# Editing a nanobody against a velvet domain protein

The surface this nanobody covers is a stretch of β-strands, bordered by loops and a short helix, on a velvet domain-containing protein from Mortierellaceae. All structures and binding effects here are computed, not measured.

Target sequence: MTFESVGGRIIISQAGGVTSPDSRITVRLVDMSRPEAGGITVSRQVILTGPRGRPFPIEFKILFDSQVYNPEKKYALSARIEEMTGDERLQYISAYHHPLPMNGRTLYGINILVQTIC

Starting nanobody: QVQLVESGGGVVQAGGSLRLSCAASGSFFIFIEMAWYRQAPGNVRRLVAAINGIDGEPNYEDSVRGRFTISRDNAENTVSLQMNSLKPEDTAIYYCNVFAFIIGKGRGEDSWGQGTQVTVSS

A model of the two together, with the target as the first chain:
């Protein structure tokens, strides 16, 4: 079993931003076969923002096994940042899935743009 | 179905140590991420530490960084949490979590352990 990865940074359009404190970031590698349902999650990474939040850009690295990758499918990334307490309120979301030119090998330098939910 | 068996909880004095262990089993799964969550009375379940893949980097809640160490044994599909310098604030039910890709279904799913109590007395 050999893991490959998709890596990069979660960014916002305004420089110098910081996430809300005590939040969970979920980055998903998504098979786009069912885009109306938000895609099918095939892998993910969870990142904690801590009590002071985490400044952007936020590095991520999602692992996948060669058995996860299907060359006939299209893949994308998405990111969500949610409070860990109460109703787990959504704070940031990527506006759309970021398409990936996957070929079963490690891919670097991917930016995921997220936007605040007012 | 992924089966999760947790062990290692108990009662310990502040400053002491405990080691939690969680063995994952099942056929036709690829274990992507293994993690420990905890839930203190009156609070929501919160991520404590996570670790990915064979060479994945651990990710820790700031309050446990430097005191807790997550590790996984990919041959045994076991995730462990070594908890040192324990404080009363660490008292909680600790849950093993595994995110696994289901080969036949082409999707990932979360599985949760039953929880193991950790109590740290002053």
């Amino acid at each position: 079993m050999t893991f490959e990865s998709v890596g990069g940074r979660i960014i916002i359009s305004q420089a110098g931003g910081v996430t809300s404190p005590d939040s969970r970031i979920t980055v998903r590698l998504v098979d786009m076969s069912r885009p109306e349902a938000g895609g099918i999650t095939v892998s993910r990474q969870v990142i904690l923002t801590g009590p002071r939040g985490r400044p952007f850009p936020i590095e991520f690295k999602i692992l996948f096994d060669s058995q996860v990758y299907n060359p006939e499918k299209k893949y994308a990334l998405s990111a969500r940042i949610e409070e860990m307490t109460g109703d787990e309120r959504l704070q940031y979301i990527s506006a759309y899935h970021h398409p990936l030119p996957m070929n079963g090998r490690t891919l670097y330098g991917i930016n995921i743009l997220v936007q605040t939910i007012c | 179905q992924v089966q999760l068996v947790e062990s290692g909880g108990g009662v310990v004095q502040a400053g002491g140590s405990l080691r939690l262990s969680c063995a994952a089993s099942g056929s036709f799964f690829i274990f992507i991420e293994m993690a420990w969550y905890r839930q203190a009375p009156g609070n929501v379940r919160r991520l404590v530490a996570a670790i990915n893949g064979i060479d994945g980097e651990p990710n820790y809640e700031d309050s446990v960084r430097g005191r807790f160490t997550i590790s996984r044994d990919n041959a045994e599909n076991t995730v462990s949490l070594q908890m040192n310098s324990l404080k009363p604030e660490d008292t909680a039910i600790y849950y093993c979590n595994v995110f696994a890709f289901i080969i036949g279904k082409g999707r990932g799913e979360d599985s949760w352990g039953q929880g193991t109590q950790v109590t740290v007395s002053s």

Residues are numbered sequentially along each chain, not by an antibody scheme. Every edit is to the binder, and each step is compared with the baseline, the best design so far.

## Step 1

Binder I30 in CDR1 rests against target M1, F3, D65 and Q67, while F101 in CDR3 meets target V42 and V68. Does I30→T + F101→W give the target a stronger predicted partner?

Prediction: No, a far weaker one, with no reliable pose. Threonine may offer too little nonpolar surface, or tryptophan may crowd the valines.

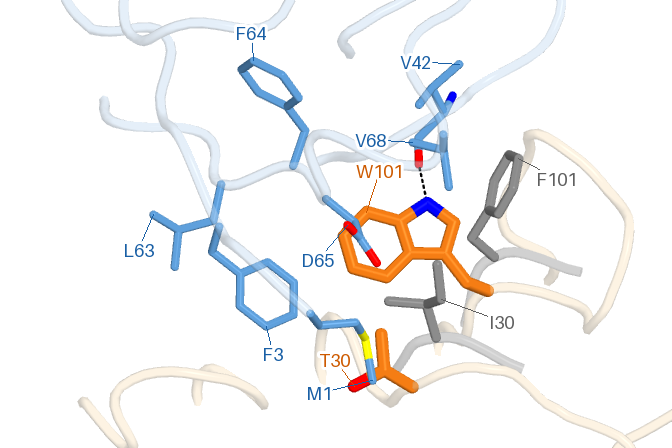
I30→T and F101→W near target F3, V42, D65 and V68, with old side chains gray, new ones orange and target residues blue. Each close-up shows one of several predicted models, with close polar atoms joined by dashes; some don't hold up in repeat predictions, and the text doesn't count them.

## Step 2

Beside binder I30, I32 grazes target F3, S43 and R44, and G53 in CDR2 brushes target L63. Plainly, does I30→V + I32→L + G53→L help or harm predicted binding?

Prediction: It harms it greatly, and placement becomes uncertain. Every new side chain is hydrophobic, so shape may be the problem.

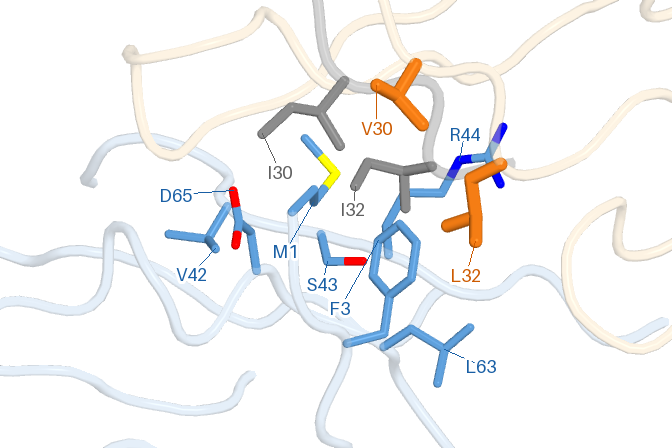
I30→V and I32→L near target F3, S43, R44 and D65.

## Step 3

Binder G53 and N97 lightly touch target L63 and R44, respectively, and F101 covers the target's two valines. Good or bad for predicted binding: G53→N + N97→P + F101→Y?

Prediction: Very bad, with no dependable pose. Proline lacks a backbone NH and could distort the base of CDR3, though its effect is not isolated.

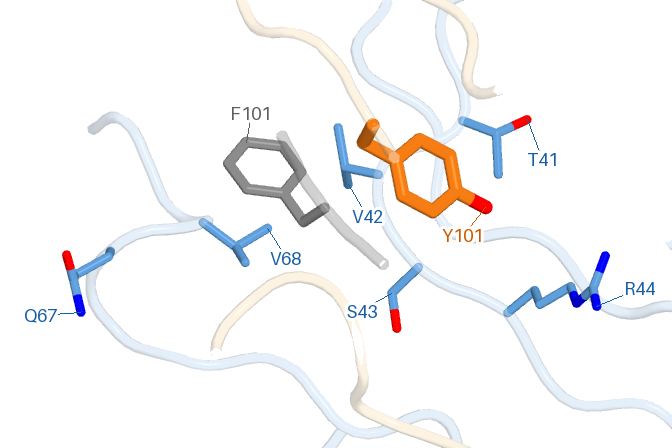
F101→Y, overlaid on the baseline pose, near target V42 and V68.

## Step 4

In CDR3, binder I103 skims target Q67, and G108 forms a backbone-to-backbone hydrogen bond with target T41. With I103→P + G108→A, would modelled binding suffer?

Prediction: Yes, severely, and no clear pose emerges. Both edits restrict the backbone, and proline especially might prevent the loop's binding shape.

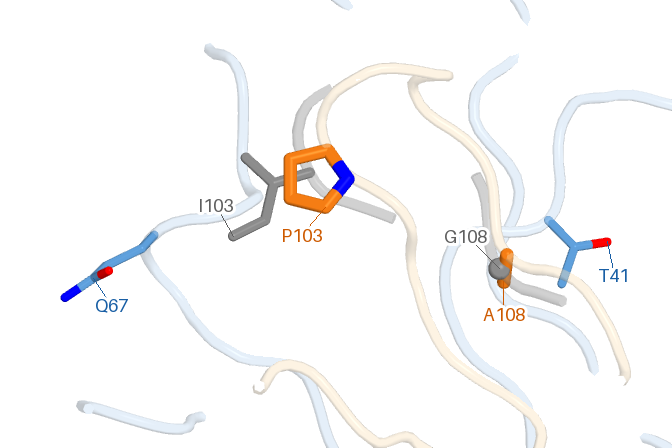
I103→P and G108→A with target T41 and Q67.

## Step 5

Binder F99 lies on target S43 and R44, while R107 only grazes target I40 and T41. Which label fits F99→Y + R107→P: beneficial, detrimental or neutral?

Prediction: Strongly detrimental, leaving the pose unresolved. The added hydroxyl may not fit, or proline may disturb the neighboring backbone bond.

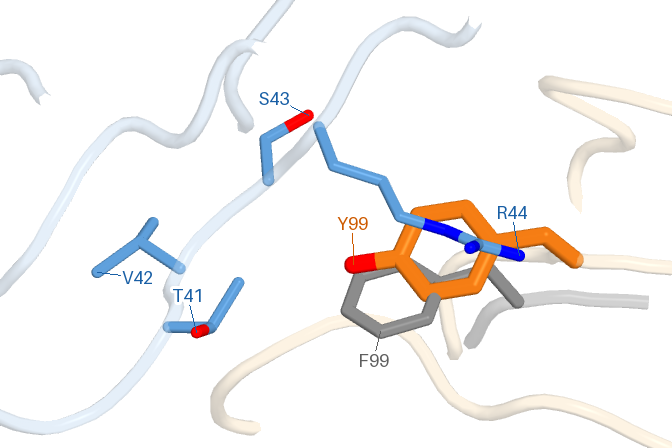
F99→Y beside target S43 and R44.

## Step 6

Binder I30 covers the patch around target F3, while N59 and G108 hydrogen-bond to the backbone of target V46 and T41, respectively. Can I30→V + N59→A + G108→K make a stronger predicted partner?

Prediction: No, a much weaker one, without a credible pose. Alanine cannot make a side-chain hydrogen bond, valine is shorter and lysine adds bulk, so any could contribute.

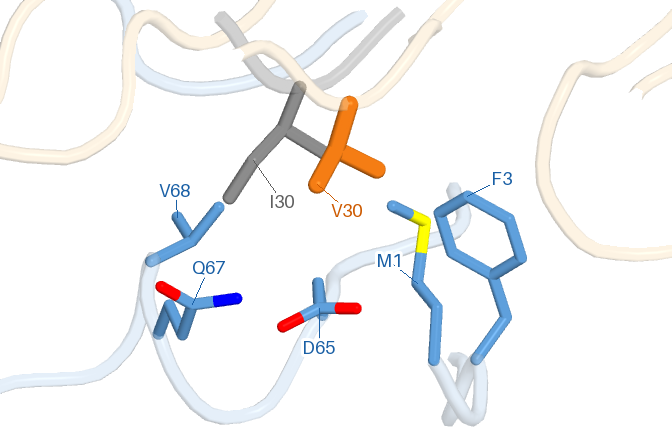
I30→V, overlaid on the baseline pose, near target M1, F3, D65 and Q67.

## Step 7

Binder G53 is just within reach of target L63, and G108 pairs with target T41. Does G53→A + G108→A help or harm modelled binding?

Prediction: Neither, really, so the starting design remains the baseline. A108 keeps the backbone bond and adds packing on target V42, while A53 has no lasting contact. Binder I54 and D55 gain contact with target L63, but binder E33 loses its hydrogen bond to target V46. Gains and losses may cancel.

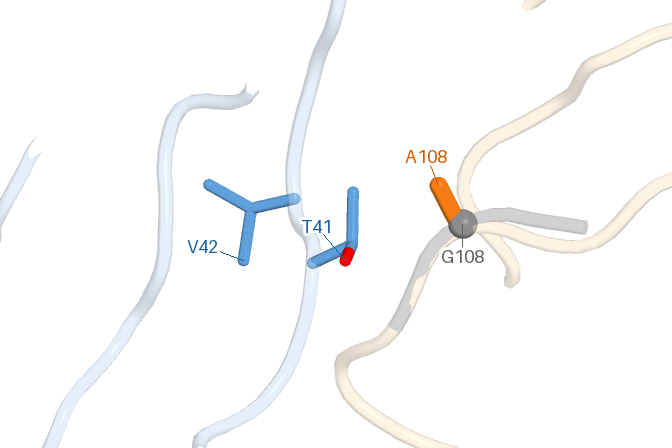
G108→A beside target T41 and V42.

## Step 8

Binder F99 leans on target S43 and R44, and G108 bonds to target T41. Is F99→N + G108→A good or bad for predicted binding?

Prediction: Very bad, with no settled pose. Since step 7 tolerates A108, the likelier cause is replacing a broad ring with a small polar amide.

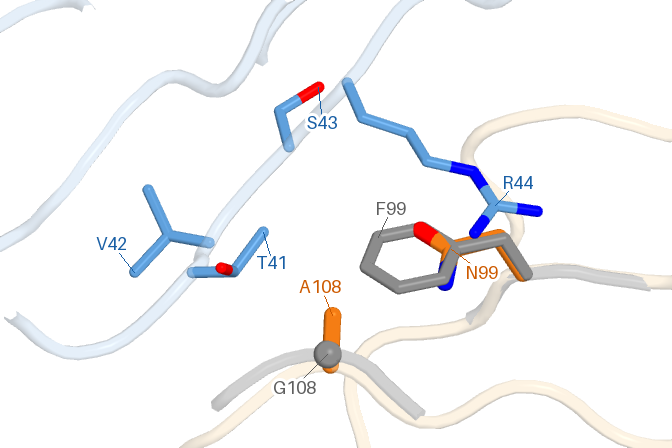
F99→N and G108→A, overlaid on the baseline pose, along target T41 to R44.

## Step 9

Binder I54 in CDR2 has no consistent target contact, F101 sits on target V42 and V68, and G108 pairs with target T41. Would predicted binding suffer with I54→F + F101→Y + G108→A?

Prediction: No, it would improve, and all three edits enter the baseline. F54 spreads over target M1, F3, L63, F64 and D65. Y101 retains both valines, and A108 keeps its bond while reaching target V42.

Binder D55 gains target L63 and binder F99 gains target T41. Binder I30 gives up target M1 and F3, and E33 loses its bond to target V46. An aromatic ring covering a largely hydrophobic patch plausibly explains the gain, though no variant tests F54 alone.

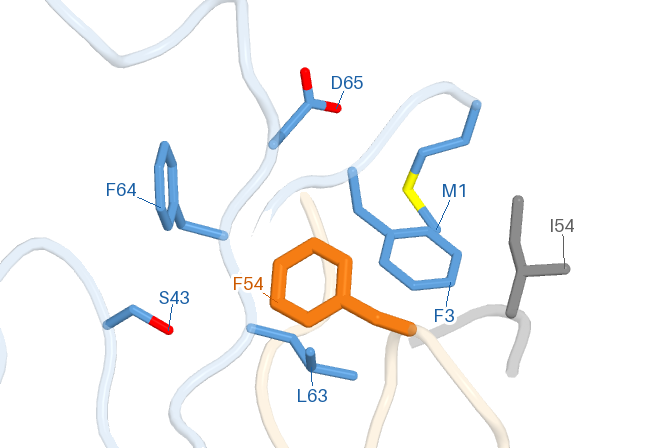
I54→F among target M1, F3, L63, F64 and D65.

## Step 10

In the binder, N52 now only brushes target L63, and G104 in CDR3 makes no regular contact. Is N52→S + G104→R beneficial, detrimental or neutral?

Prediction: Beneficial, and both edits are kept. S52 still just reaches target L63, and R104 finds no stable partner. Binder R46 and F99 pick up packing on target M84 and S43, respectively. The edited residues' own contacts do not explain the gain.

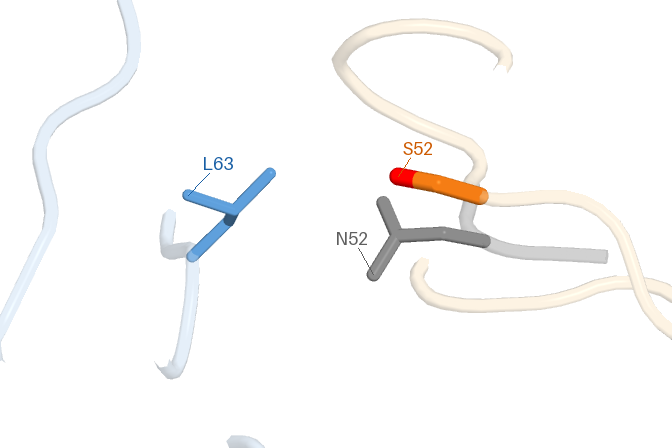
N52→S near target L63.

## Step 11

Binder G53 and P58, both in CDR2, have no persistent target contact. Does G53→A + P58→T yield a stronger predicted partner?

Prediction: Yes, a stronger one, which becomes the baseline. A53 grazes target M1, T58 makes no lasting contact, and binder N59 regains its hydrogen bond to the backbone of target V46. The pair may let CDR2 sit more favorably.

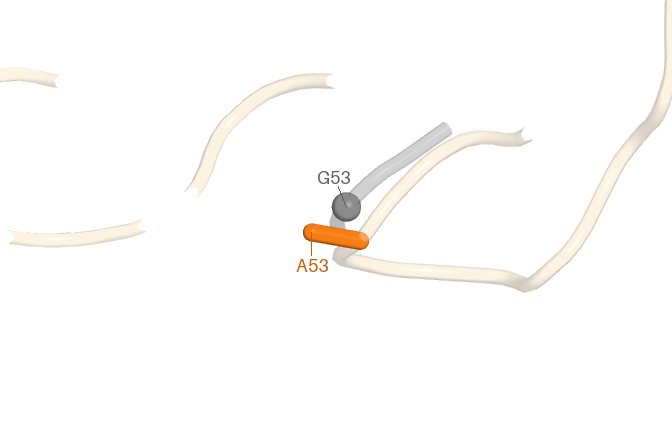
G53→A, with no target residue close enough to draw.

## Step 12

Binder I32 rests on target S43, F99 covers target S43 and R44, and D110 forms a salt bridge with that arginine. Does I32→A + F99→Q + D110→E help or harm predicted binding?

Prediction: It does great harm, and the pose is uncertain. Two nonpolar contacts are put at risk together, and the longer acid may misalign the salt bridge.

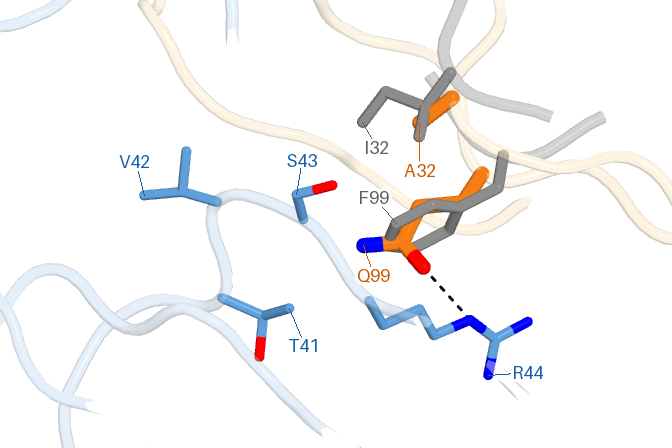
I32→A and F99→Q near target S43 and R44.

## Step 13

Binder Y101 covers target V42 and V68, while A108 bonds to target T41 and touches V42. Good or bad for modelled binding: Y101→I + A108→L?

Prediction: Very bad, with no convincing placement. Isoleucine may substitute poorly for a flat ring, or leucine may be too large beside the target strand.

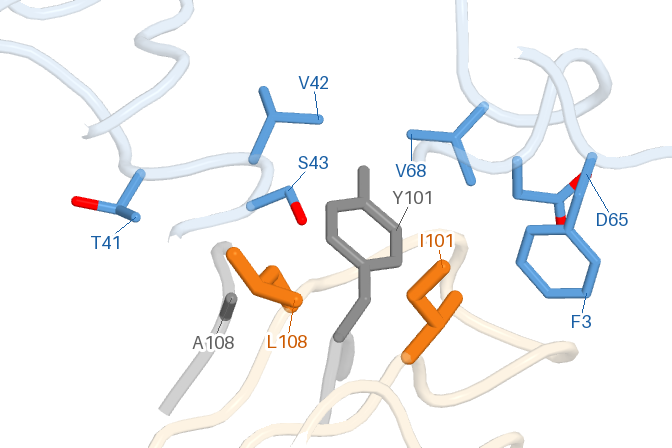
Y101→I and A108→L near target T41, V42 and V68.

## Step 14

Binder F99 lies over target S43 and R44, and Y101 over the target valines. If F99→E + Y101→W were made, would predicted binding suffer?

Prediction: Yes, heavily, and no firm pose remains. Glutamate could in principle pair with target R44, but the lost ring or the bulkier tryptophan apparently outweighs any attraction.

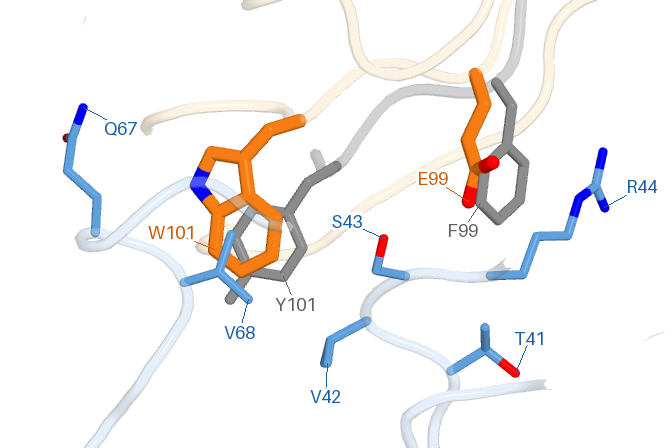
F99→E and Y101→W, overlaid on the baseline pose, near target V42, R44 and V68.

## Step 15

Binder I30 now touches target D65 and Q67, D55 touches target L63, and Y101 meets target V42 and V68. How would you label I30→T + D55→L + Y101→R: beneficial, detrimental or neutral?

Prediction: Sharply detrimental, without a trustworthy pose. Placing a charge against two valines is one plausible cause among the three edits.

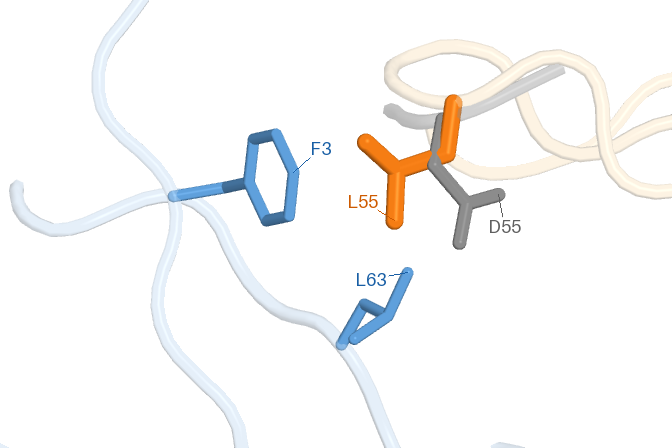
D55→L, overlaid on the baseline pose, near target F3 and L63.

## Step 16

Neither binder F31 in CDR1 nor K105 in CDR3 touches the target consistently. Is the predicted partner stronger with F31→P + K105→R?

Prediction: No, about equivalent, so neither edit is kept. Neither new residue engages the target, which probably explains the tolerance.

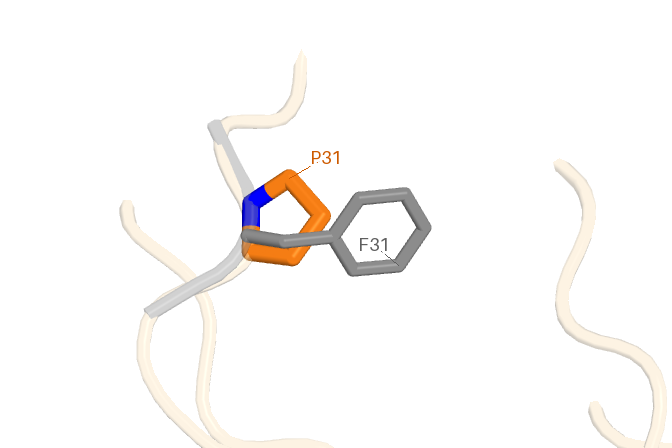
F31→P, with no target residue near enough to show.

## Step 17

Binder F99 contacts target S43 and R44, whereas K105 has no regular partner. Does F99→N + K105→R help or harm predicted binding?

Prediction: It harms it badly, and the pose is unreliable. Step 16 tolerates R105, so the evidence again points to losing the phenylalanine.

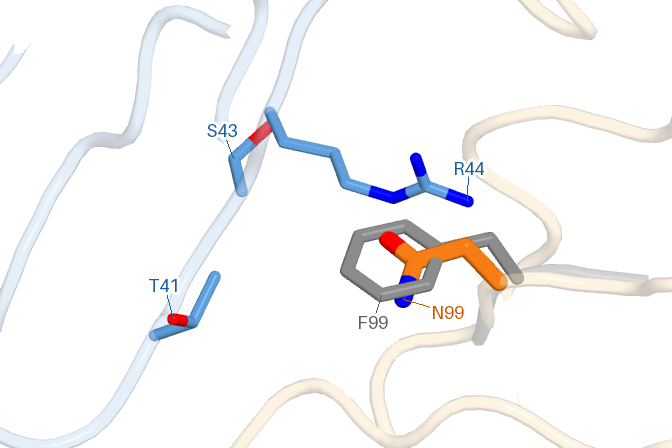
F99→N near target T41, S43 and R44.

## The resulting design

The best design comes from step 11 and carries N52→S + G53→A + I54→F + P58→T + F101→Y + G104→R + A at position 108 in place of glycine. Its interface is confidently modelled, and its predicted binding is far better than the starting design's.

Final nanobody: QVQLVESGGGVVQAGGSLRLSCAASGSFFIFIEMAWYRQAPGNVRRLVAAISAFDGETNYEDSVRGRFTISRDNAENTVSLQMNSLKPEDTAIYYCNVFAYIIRKGRAEDSWGQGTQVTVSS

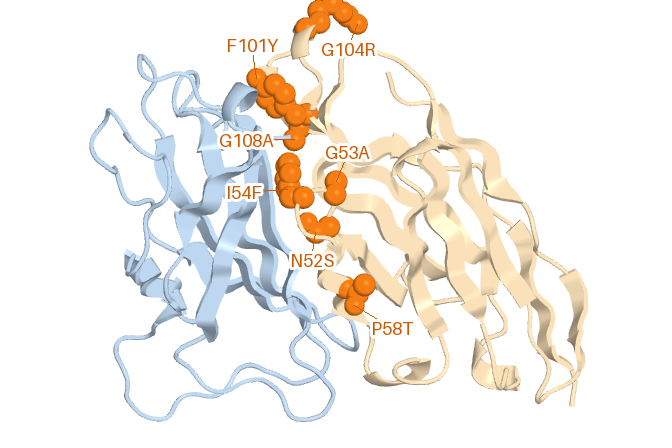
The final complex, with the target pale blue, the binder pale orange and side chains that differ from the start as orange spheres.

## What does this target want from a binder?

The predictions favor aromatic rings at three binder positions: F54 on the patch around target F3 and L63, F99 over target S43 and R44, and tyrosine or phenylalanine at 101 against target V42 and V68. At 108 they favor a small residue that keeps the backbone bond to target T41, with alanine also reaching V42.

They also favor retaining binder D110 for its salt bridge to target R44, N59 for its bond to target V46, and isoleucines at 30 and 32. Binder framework residues R46, L47 and D62 extend the interface to target M84, L48 and P51, respectively.

The predictions disfavor replacing binder F99, even with tyrosine. They also weigh against tryptophan, isoleucine or arginine at 101, large side chains at 53 or 108, and proline at 97, 103 or 107. All these edits come in combinations, so individual blame is uncertain, with the clearest case against asparagine at 99.